The nanobody covers a patch of a site-specific integrase from Pseudomonadota where helices meet two loops. The helices present a tryptophan among aliphatic and charged side chains, while the loops offer leucine, proline, phenylalanine and a stretch of exposed backbone. Every structure and binding outcome here is computed, and none has been measured.

Target sequence: MGSVDQYLKAAERENTLLSYASAVRHFEEEWKGLLPASSDAVARYLADYAATLSGSTLRHRLAALSRWHVDQGFTDPTKSPTIRQLLKGIRSVHNAPEKKARPLELDVLERVDAW

Starting nanobody: QVQLVESGGGMVQPGGSLRLSCAASGFTFSKYQMSWVRRAPGKGPEWVSTISTKGGRTSYADSVKGRFTISRDNAKNTLYLQMNSLKPEDTALYYCARFERSPGFGGRDHWGQGTQVTVSS

Here is the predicted structure of the unmutated complex.
Amino acid sequence: MGSVDQYLKAAERENTLLSYASAVRHFEEEWKGLLPASSDAVARYLADYAATLSGSTLRHRLAALSRWHVDQGFTDPTKSPTIRQLLKGIRSVHNAPEKKARPLELDVLERVDAW
Amino acid sequence: QVQLVESGGGMVQPGGSLRLSCAASGFTFSKYQMSWVRRAPGKGPEWVSTISTKGGRTSYADSVKGRFTISRDNAKNTLYLQMNSLKPEDTALYYCARFERSPGFGGRDHWGQGTQVTVSS
Repeated sequence: MGSVDQYLKAAERENTLLSYASAVRHFEEEWKGLLPASSDAVARYLADYAATLSGSTLRHRLAALSRWHVDQGFTDPTKSPTIRQLLKGIRSVHNAPEKKARPLELDVLERVDAW
Repeated sequence: QVQLVESGGGMVQPGGSLRLSCAASGFTFSKYQMSWVRRAPGKGPEWVSTISTKGGRTSYADSVKGRFTISRDNAKNTLYLQMNSLKPEDTALYYCARFERSPGFGGRDHWGQGTQVTVSS
């Protein structure tokens, strides 16, 4: 691996960790989940956001929770058959249209960033 | 530095009870969720229970629900686990733990040295 590739990969890993940290914080602080989480808690968390979040966002949040548990040496609560069945059901019930997201307005971003 | 010291383990017959304690120091105890984790011989860590910073929310592994009660006394910097209706399957080294909230950002989980619980006739 070349020197440039080494530093570029390090930056990408940091961005992924920041994104995962934000997802885990959402689970704990916004949804009031306790960590480590049970598979039941993970399932309820996904169900509460199934109508409003995209499938890719839900999978990202699962990946963040999975990594948090696996890095701690715990059984991964996201790998149960129940979670797989739940994701299939969410996709079937909430076939969210391709997002036609309005451009995020600066004042919305400033409210989020101005905490 | 962060220290977690468990006590209260011992040998007990099936159906018996034990109360574990964990004395915490070196950090602001009331700002952290706290957990109990156990390790049976030859197995990896098994999460047992977690309690919120103020004690208002608790969670338990299915294997201990209804039998174990986690609690904390923030004035004494102490975490507790009341274990009732003990079974041979509960035999393990029990740890008090504080987990890193933001994985990958240089923090480490903190564990005590553990207290042995042995349930046998």

Numbering runs sequentially along each chain and follows no antibody scheme. Each mutant is made from the running best, initially the starting nanobody, and compared with it.

The first mutant is Q33Y, in CDR1. The binder's Gln33 lies against target Leu34 and hydrogen-bonds to target Glu28 and the backbone of Leu35. Computed binding goes down sharply, and the complex cannot be modelled reliably. A rigid aromatic ring is probably a poor replacement for a slim amide that reaches two polar partners.

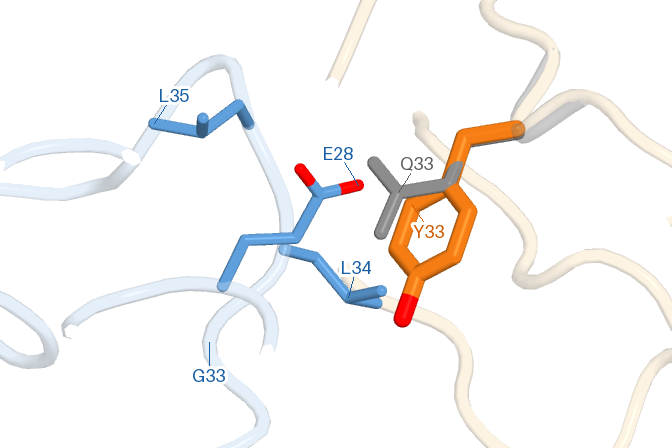
Q33Y laid onto the earlier pose near target Glu28, Gly33, Leu34 and Leu35, with the old side chain gray, the new one orange and target residues blue. Dashes in these pictures mark polar contacts in a single prediction; the description keeps to bonds found in a majority of the models.

Q33Y + S102V combines that replacement of the hydrogen-bonding glutamine with a change in CDR3, where Ser102 grazes target Ala21. The predicted loss is again large, with no dependable pose. The tyrosine alone could account for this, so we learn only that valine does not rescue it.

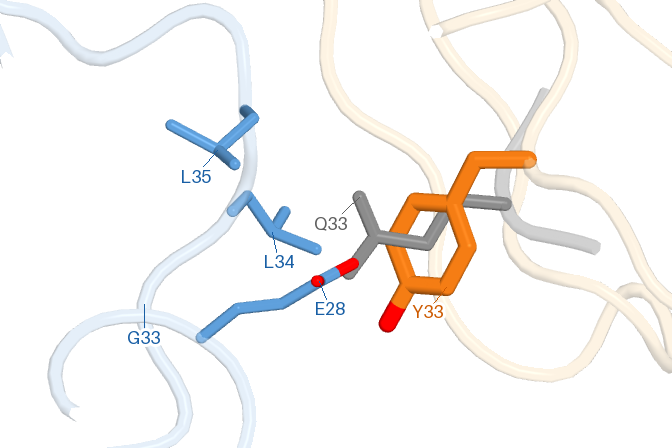
The Q33Y substitution of this pair, with target Glu28, Gly33, Leu34 and Leu35.

D109Y replaces a CDR3 aspartate that just reaches target Gln72. It is predicted to be tolerated, with no real change, and is not kept. The pose shifts and Tyr109 settles on target Pro36 and Phe74, while binder Phe105 picks up target Trp68. However, binder Phe99 loses both of the tyrosine's new partners, and binder Val37 loses Phe74. The new ring seems merely to take over surface that was already covered.

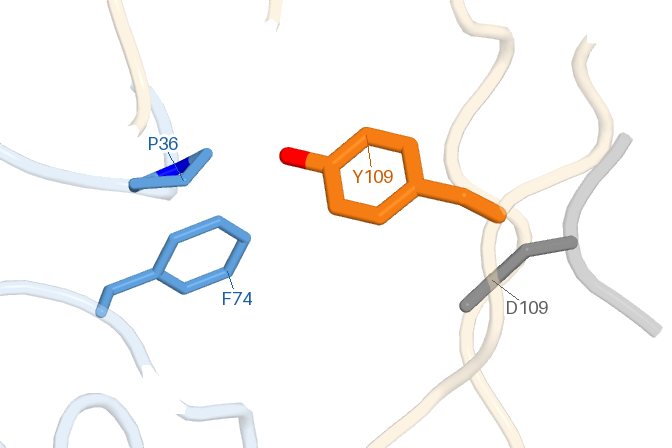
D109Y beside target Pro36 and Phe74, with the old binder laid onto the new pose.

Q33L puts a hydrocarbon of similar size in place of the amide that bonds to target Glu28 and Leu35. This is computed to be unfavorable, and the binder's placement becomes uncertain. Leucine's side chain cannot hydrogen-bond, which suggests that filling the space beside target Leu34 is not enough.

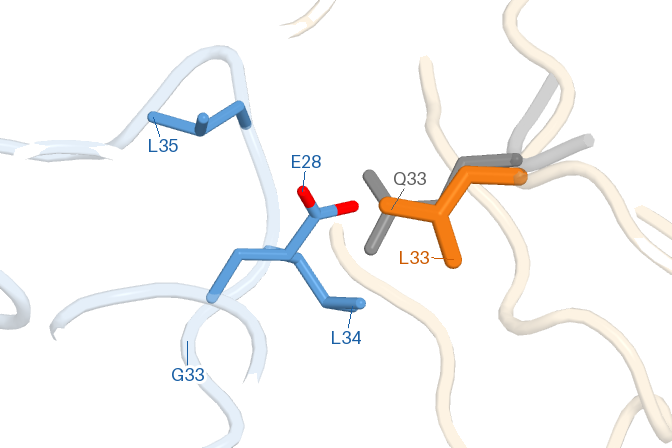
Q33L with target Glu28, Gly33, Leu34 and Leu35.

T50F + P103W introduces two aromatics. Thr50 in CDR2 rests on target Leu34, and Pro103 in CDR3 on target Trp68. The pair is predicted to be severely damaging, and no convincing complex emerges. Crowding is plausible at either site, but the two effects cannot be separated.

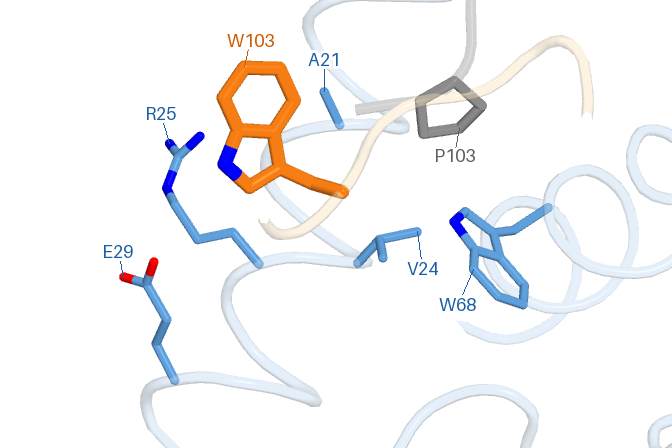
P103W laid onto the earlier pose, near target Ala21, Val24, Arg25, Glu29 and Trp68.

In Q33E + R108I, the glutamine bonded to target Glu28 becomes an acid, and Arg108, a CDR3 residue with no lasting target contact, becomes isoleucine. Computed binding falls steeply, leaving no trustworthy pose. Repulsion between the new carboxylate and Glu28 is a reasonable guess, though the isoleucine may also disturb CDR3.

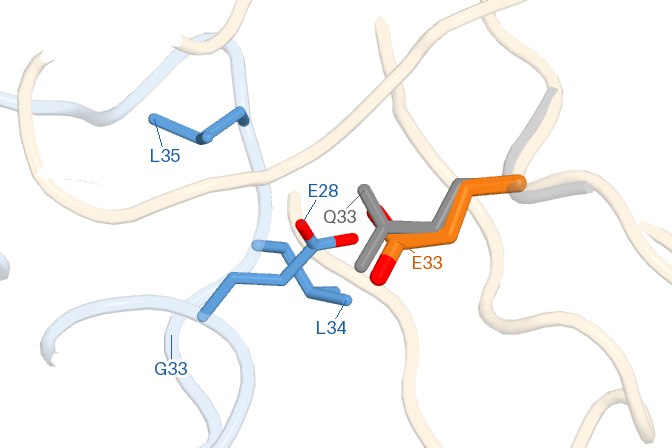
Q33E laid onto the earlier pose, with target Glu28, Gly33, Leu34 and Leu35.

F99Y + F105M alters both CDR3 phenylalanines. Phe99 sits among target Pro36, Trp68 and Phe74, and Phe105 touches target Leu17. The result is a predicted loss, with the pose unresolved. A hydroxyl may be costly to bury in that nonpolar cluster, or methionine may be a poor stand-in for a flat ring.

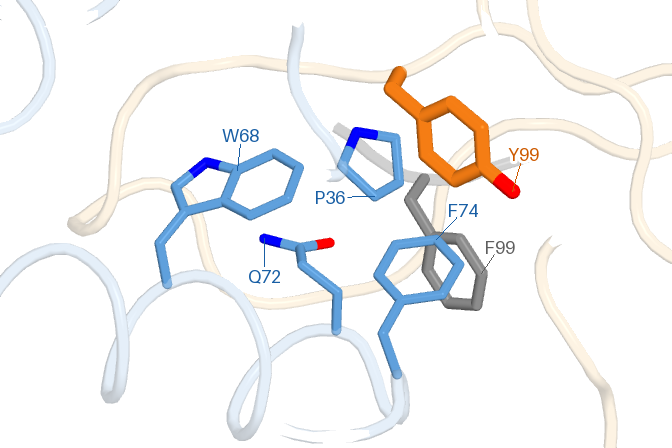
F99Y among target Pro36, Trp68, Gln72 and Phe74.

S35K + P103R adds two positive charges, one where CDR1's Ser35 brushes target Leu35 and Pro36, the other where binder Pro103 meets target Trp68. Computed binding goes down. There is no reliable structure to inspect, but long charged side chains seem ill suited to these largely nonpolar neighbors, and either could be responsible.

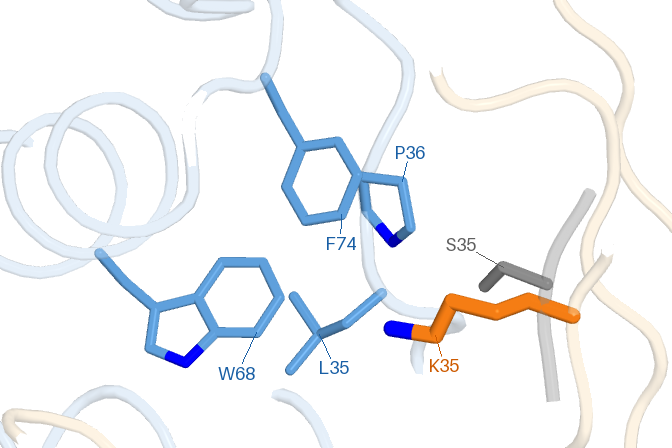
S35K with target Leu35, Pro36, Trp68 and Phe74.

S35G strips away that serine's side chain and its light contact with target Leu35 and Pro36. It is computed to be unfavorable and yields no settled pose. So slight a contact hardly explains the result, although glycine may loosen the binder's own strand.

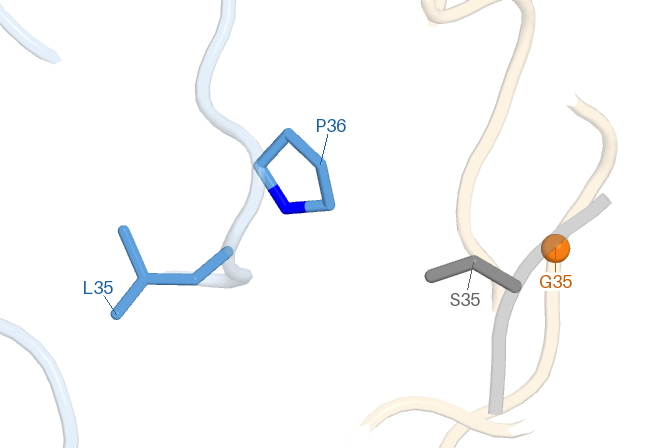
S35G beside target Leu35 and Pro36.

R57L + R101Y exchanges two arginines. Arg57 in CDR2 lies along target Lys32 and Leu34 and bonds to the Lys32 backbone, while Arg101 in CDR3 skims target Val24, Glu28 and Trp68. Computed binding is essentially unchanged, and the starting design remains the running best.

Leu57 retains only Leu34, whereas Tyr101 spreads over target Val24, Arg25, Glu28 and Glu29 and hydrogen-bonds to both glutamates. Binder Ser35 and Thr50 gain bonds to the target's Leu35 backbone, but binder Pro103 and Phe105 let go of target Trp68 and Leu17, respectively. The gains and losses apparently cancel.

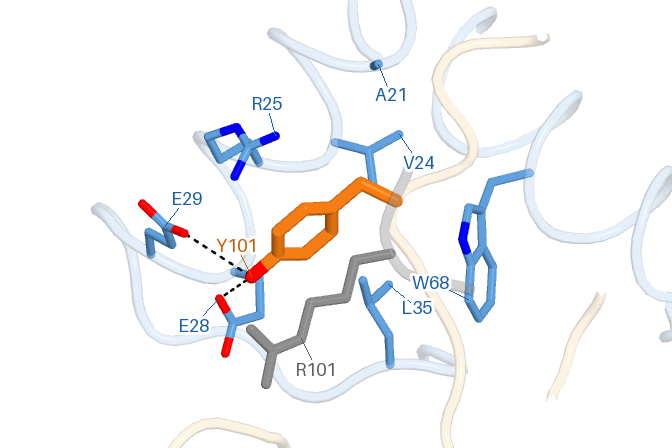
R101Y with nearby target residues, including Val24, Arg25, Glu28, Glu29 and Trp68.

Q33R places a positive charge where the glutamine links target Glu28 to the Leu35 backbone. It is predicted to be damaging, and no clear docking arrangement is found. Charge complementarity with Glu28 does not seem to make up for the longer side chain's different geometry.

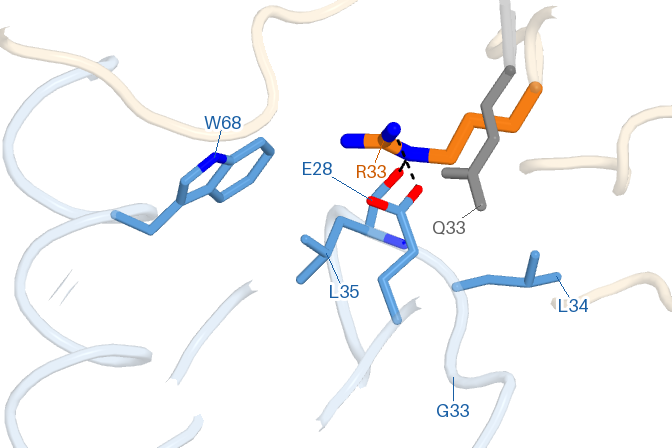
Q33R with target Glu28, Gly33, Leu34, Leu35 and Trp68.

P103G removes the CDR3 proline ring that leans on target Trp68. Computed binding goes up, and this mutant becomes the running best. Gly103 itself hardly touches the tryptophan, but binder Phe105 now reaches target Val24 and Trp68, and binder Phe99 adds target Gln72. A freer backbone probably lets the loop seat its aromatic rings better, so the benefit appears at neighboring positions.

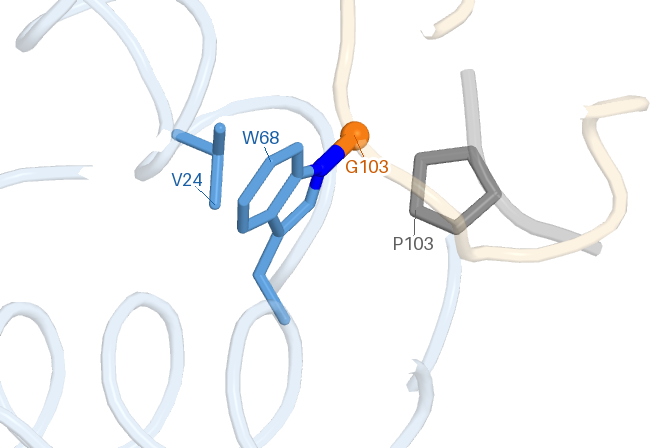
P103G near target Val24 and Trp68, with the old binder laid onto the new pose.

Q33M is made with Gly103 in place, a background in which binder Gln33 only lightly contacts target Glu28, Leu34 and Leu35. The outcome is a predicted loss. Methionine presses against all three, and binder Arg101 gains contact with Glu28. The extra packing may be offset by covering polar groups without offering them a good hydrogen bond.

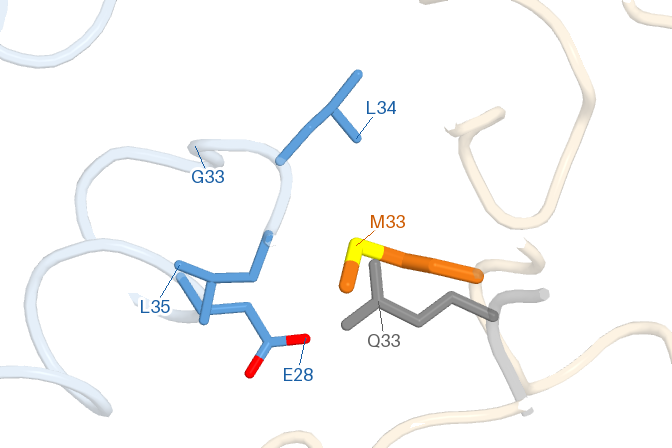
Q33M with target Glu28, Gly33, Leu34 and Leu35.

Q33K swaps the same loosely engaged glutamine, next to target Glu28, for lysine. Computed binding drops. Lys33 does form a salt bridge with Glu28, but the bridge that binder Arg101 makes to target Glu29 in the running best disappears. Binder Phe99 also leaves target Gln72, and Phe105 leaves target Leu17. The new ion pair seems to come at the expense of CDR3's fit.

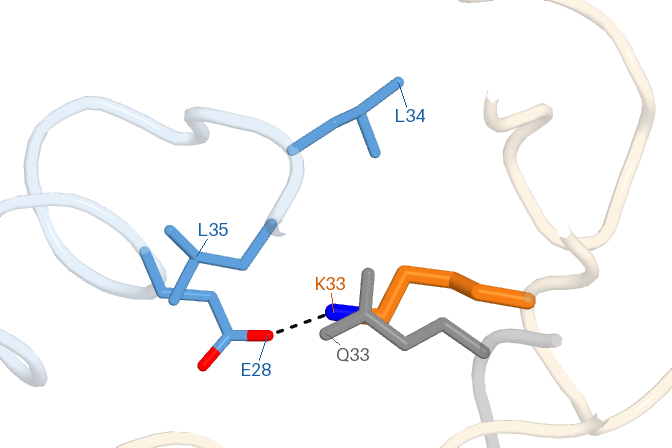
Q33K with target Glu28, Leu34 and Leu35.

Q33Y + T50D changes two binder residues beside target Leu34, which Gln33 grazes and Thr50 lies against. The combination is computed to be highly unfavorable, with no credible pose. That matches the earlier behavior of Tyr33, and any added cost of placing an acid against leucine cannot be isolated.

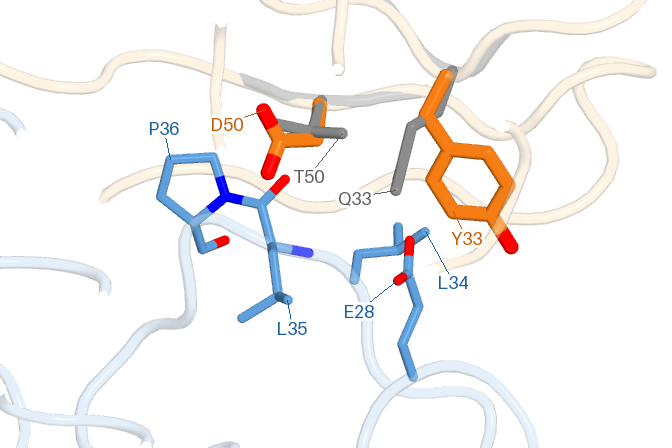
Q33Y + T50D laid onto the earlier pose, with target Glu28, Leu34, Leu35 and Pro36.

Q33R is now tried in the Gly103 background, replacing the glutamine's faint contacts with target Glu28, Leu34 and Leu35. Again there is a predicted loss. Arg33 forms a salt bridge with Glu28 and bonds to the Leu35 backbone, but the pose shifts. Binder Trp47, Arg101 and Gly103 find new contacts, while Val37, Phe99 and Phe105 part from target Phe74, Gln72 and Leu17, respectively. Accommodating arginine probably pulls the binder off better packing elsewhere.

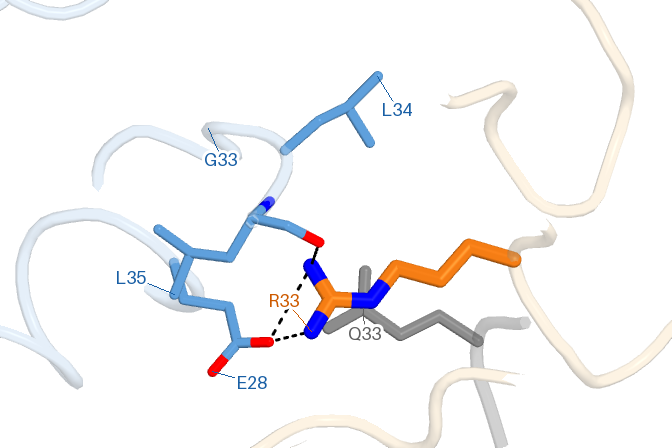
Q33R in the Gly103 background, with target Glu28, Gly33, Leu34 and Leu35.

R101S shortens the CDR3 arginine that lies against target Glu29 and pairs with its charge. The predicted gain is large, and Ser101 joins Gly103 in the running best. Serine tucks against target Val24, Arg25 and Glu28, with its hydroxyl bonded to Glu28 and its backbone to both Glu28 and Trp68. A small residue likely lets the main chain approach the helix, which outweighs losing the salt bridge and binder Phe99's contact with target Gln72.

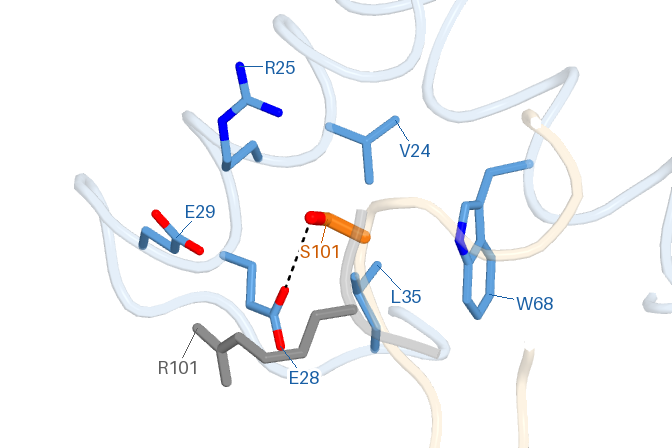
R101S with target Val24, Arg25, Glu28, Glu29, Leu35 and Trp68.

S101Y + D109Y replaces that serine, bonded to target Glu28 and Trp68, along with the binder aspartate at the edge of target Gln72. Computed binding goes down a long way. Tyr101 still covers the helix and bonds to Glu28, but the backbone hydrogen bonds at this position are gone, as is the one from binder Glu100 to target Trp68. Tyr109 lies on target Pro36, Trp68 and Phe74, again displacing binder Phe99 from Pro36 and Phe74. Both tyrosines appeared in neutral mutants earlier, so the loss may partly reflect giving up serine's advantage.

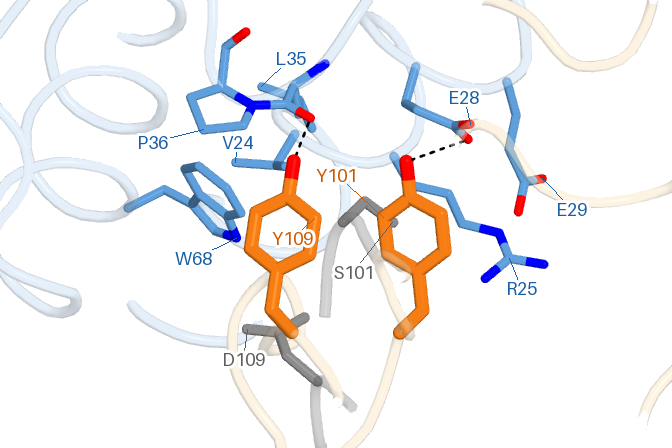
S101Y + D109Y near target Val24, Glu28, Pro36 and Trp68, with the old binder laid onto the new pose.

S35P + S101P turns two binder serines into prolines. Ser35 at this stage bonds to the target's Leu35 backbone, and Ser101 to target Glu28 and Trp68. The pair is predicted to be advantageous and is carried forward. Binder Pro35 meets target Pro36, while Pro101 keeps the packing against target Val24, Arg25 and Glu28 and the backbone bond to Trp68. Position 101 no longer hydrogen-bonds to Glu28, but binder Gln33 takes up that role. The compact rings may hold the backbone in a suitable shape, though neither can be credited alone.

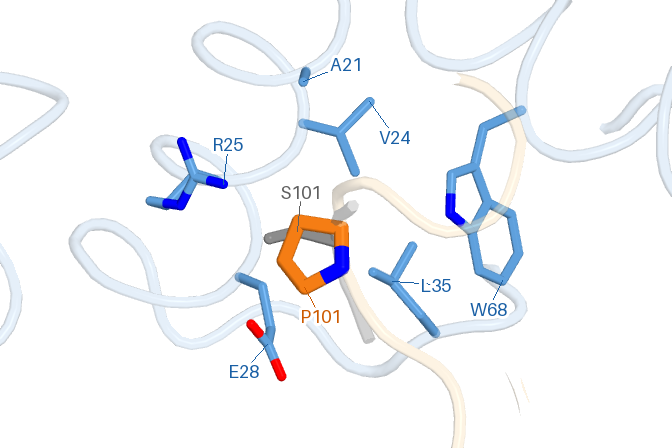
S101P with target Ala21, Val24, Arg25, Glu28, Leu35 and Trp68.

The best design overall is S35P + R101P + P103G, which has a confidently modelled interface and a large predicted gain over the start.

Its sequence: QVQLVESGGGMVQPGGSLRLSCAASGFTFSKYQMPWVRRAPGKGPEWVSTISTKGGRTSYADSVKGRFTISRDNAKNTLYLQMNSLKPEDTALYYCARFEPSGGFGGRDHWGQGTQVTVSS

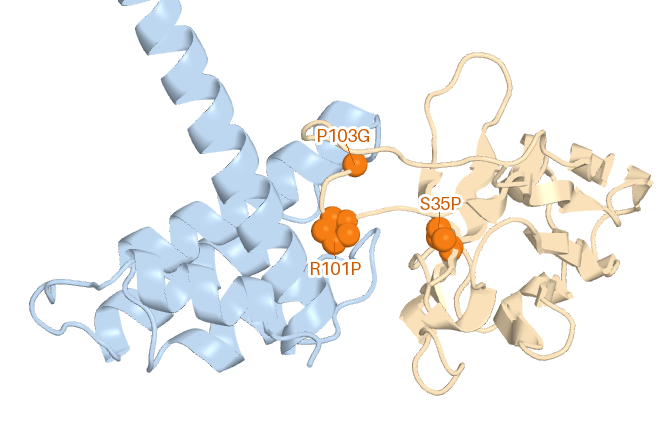
The whole final complex, with the target pale blue, the binder pale orange and the side chains that differ from the start as orange spheres.

Against this target, the predictions favor a nonpolar core bordered by closely fitted hydrogen bonds. Binder Phe99 sits among target Pro36, Trp68 and Phe74, and framework Val37, Pro45 and Trp47 close around Phe74. Binder Phe105 covers the helical surface that includes target Leu17, Tyr20, Val24 and Trp68. At the polar border, binder Gln33 bonds to target Glu28 and the adjacent loop backbone, and it is preferred to every replacement tried. Binder Thr50 and Arg57 also hold that backbone, while the main chain of Glu100 and Pro101 bonds to target Trp68.

Around these anchors, the predictions favor compact binder residues: serine or proline at 101, glycine at 103, and serine or proline at 35, with the prolines tested only together. They disfavor aromatic, aliphatic or charged replacements at 33 and glycine at 35, and they give no advantage to a ring at 109 that competes with Phe99. Bulky or charged residues at 35, 50 and 103 also look unfavorable, though that evidence comes only from double mutants. A new salt bridge or added packing is not predicted to help when it unseats the contacts around it.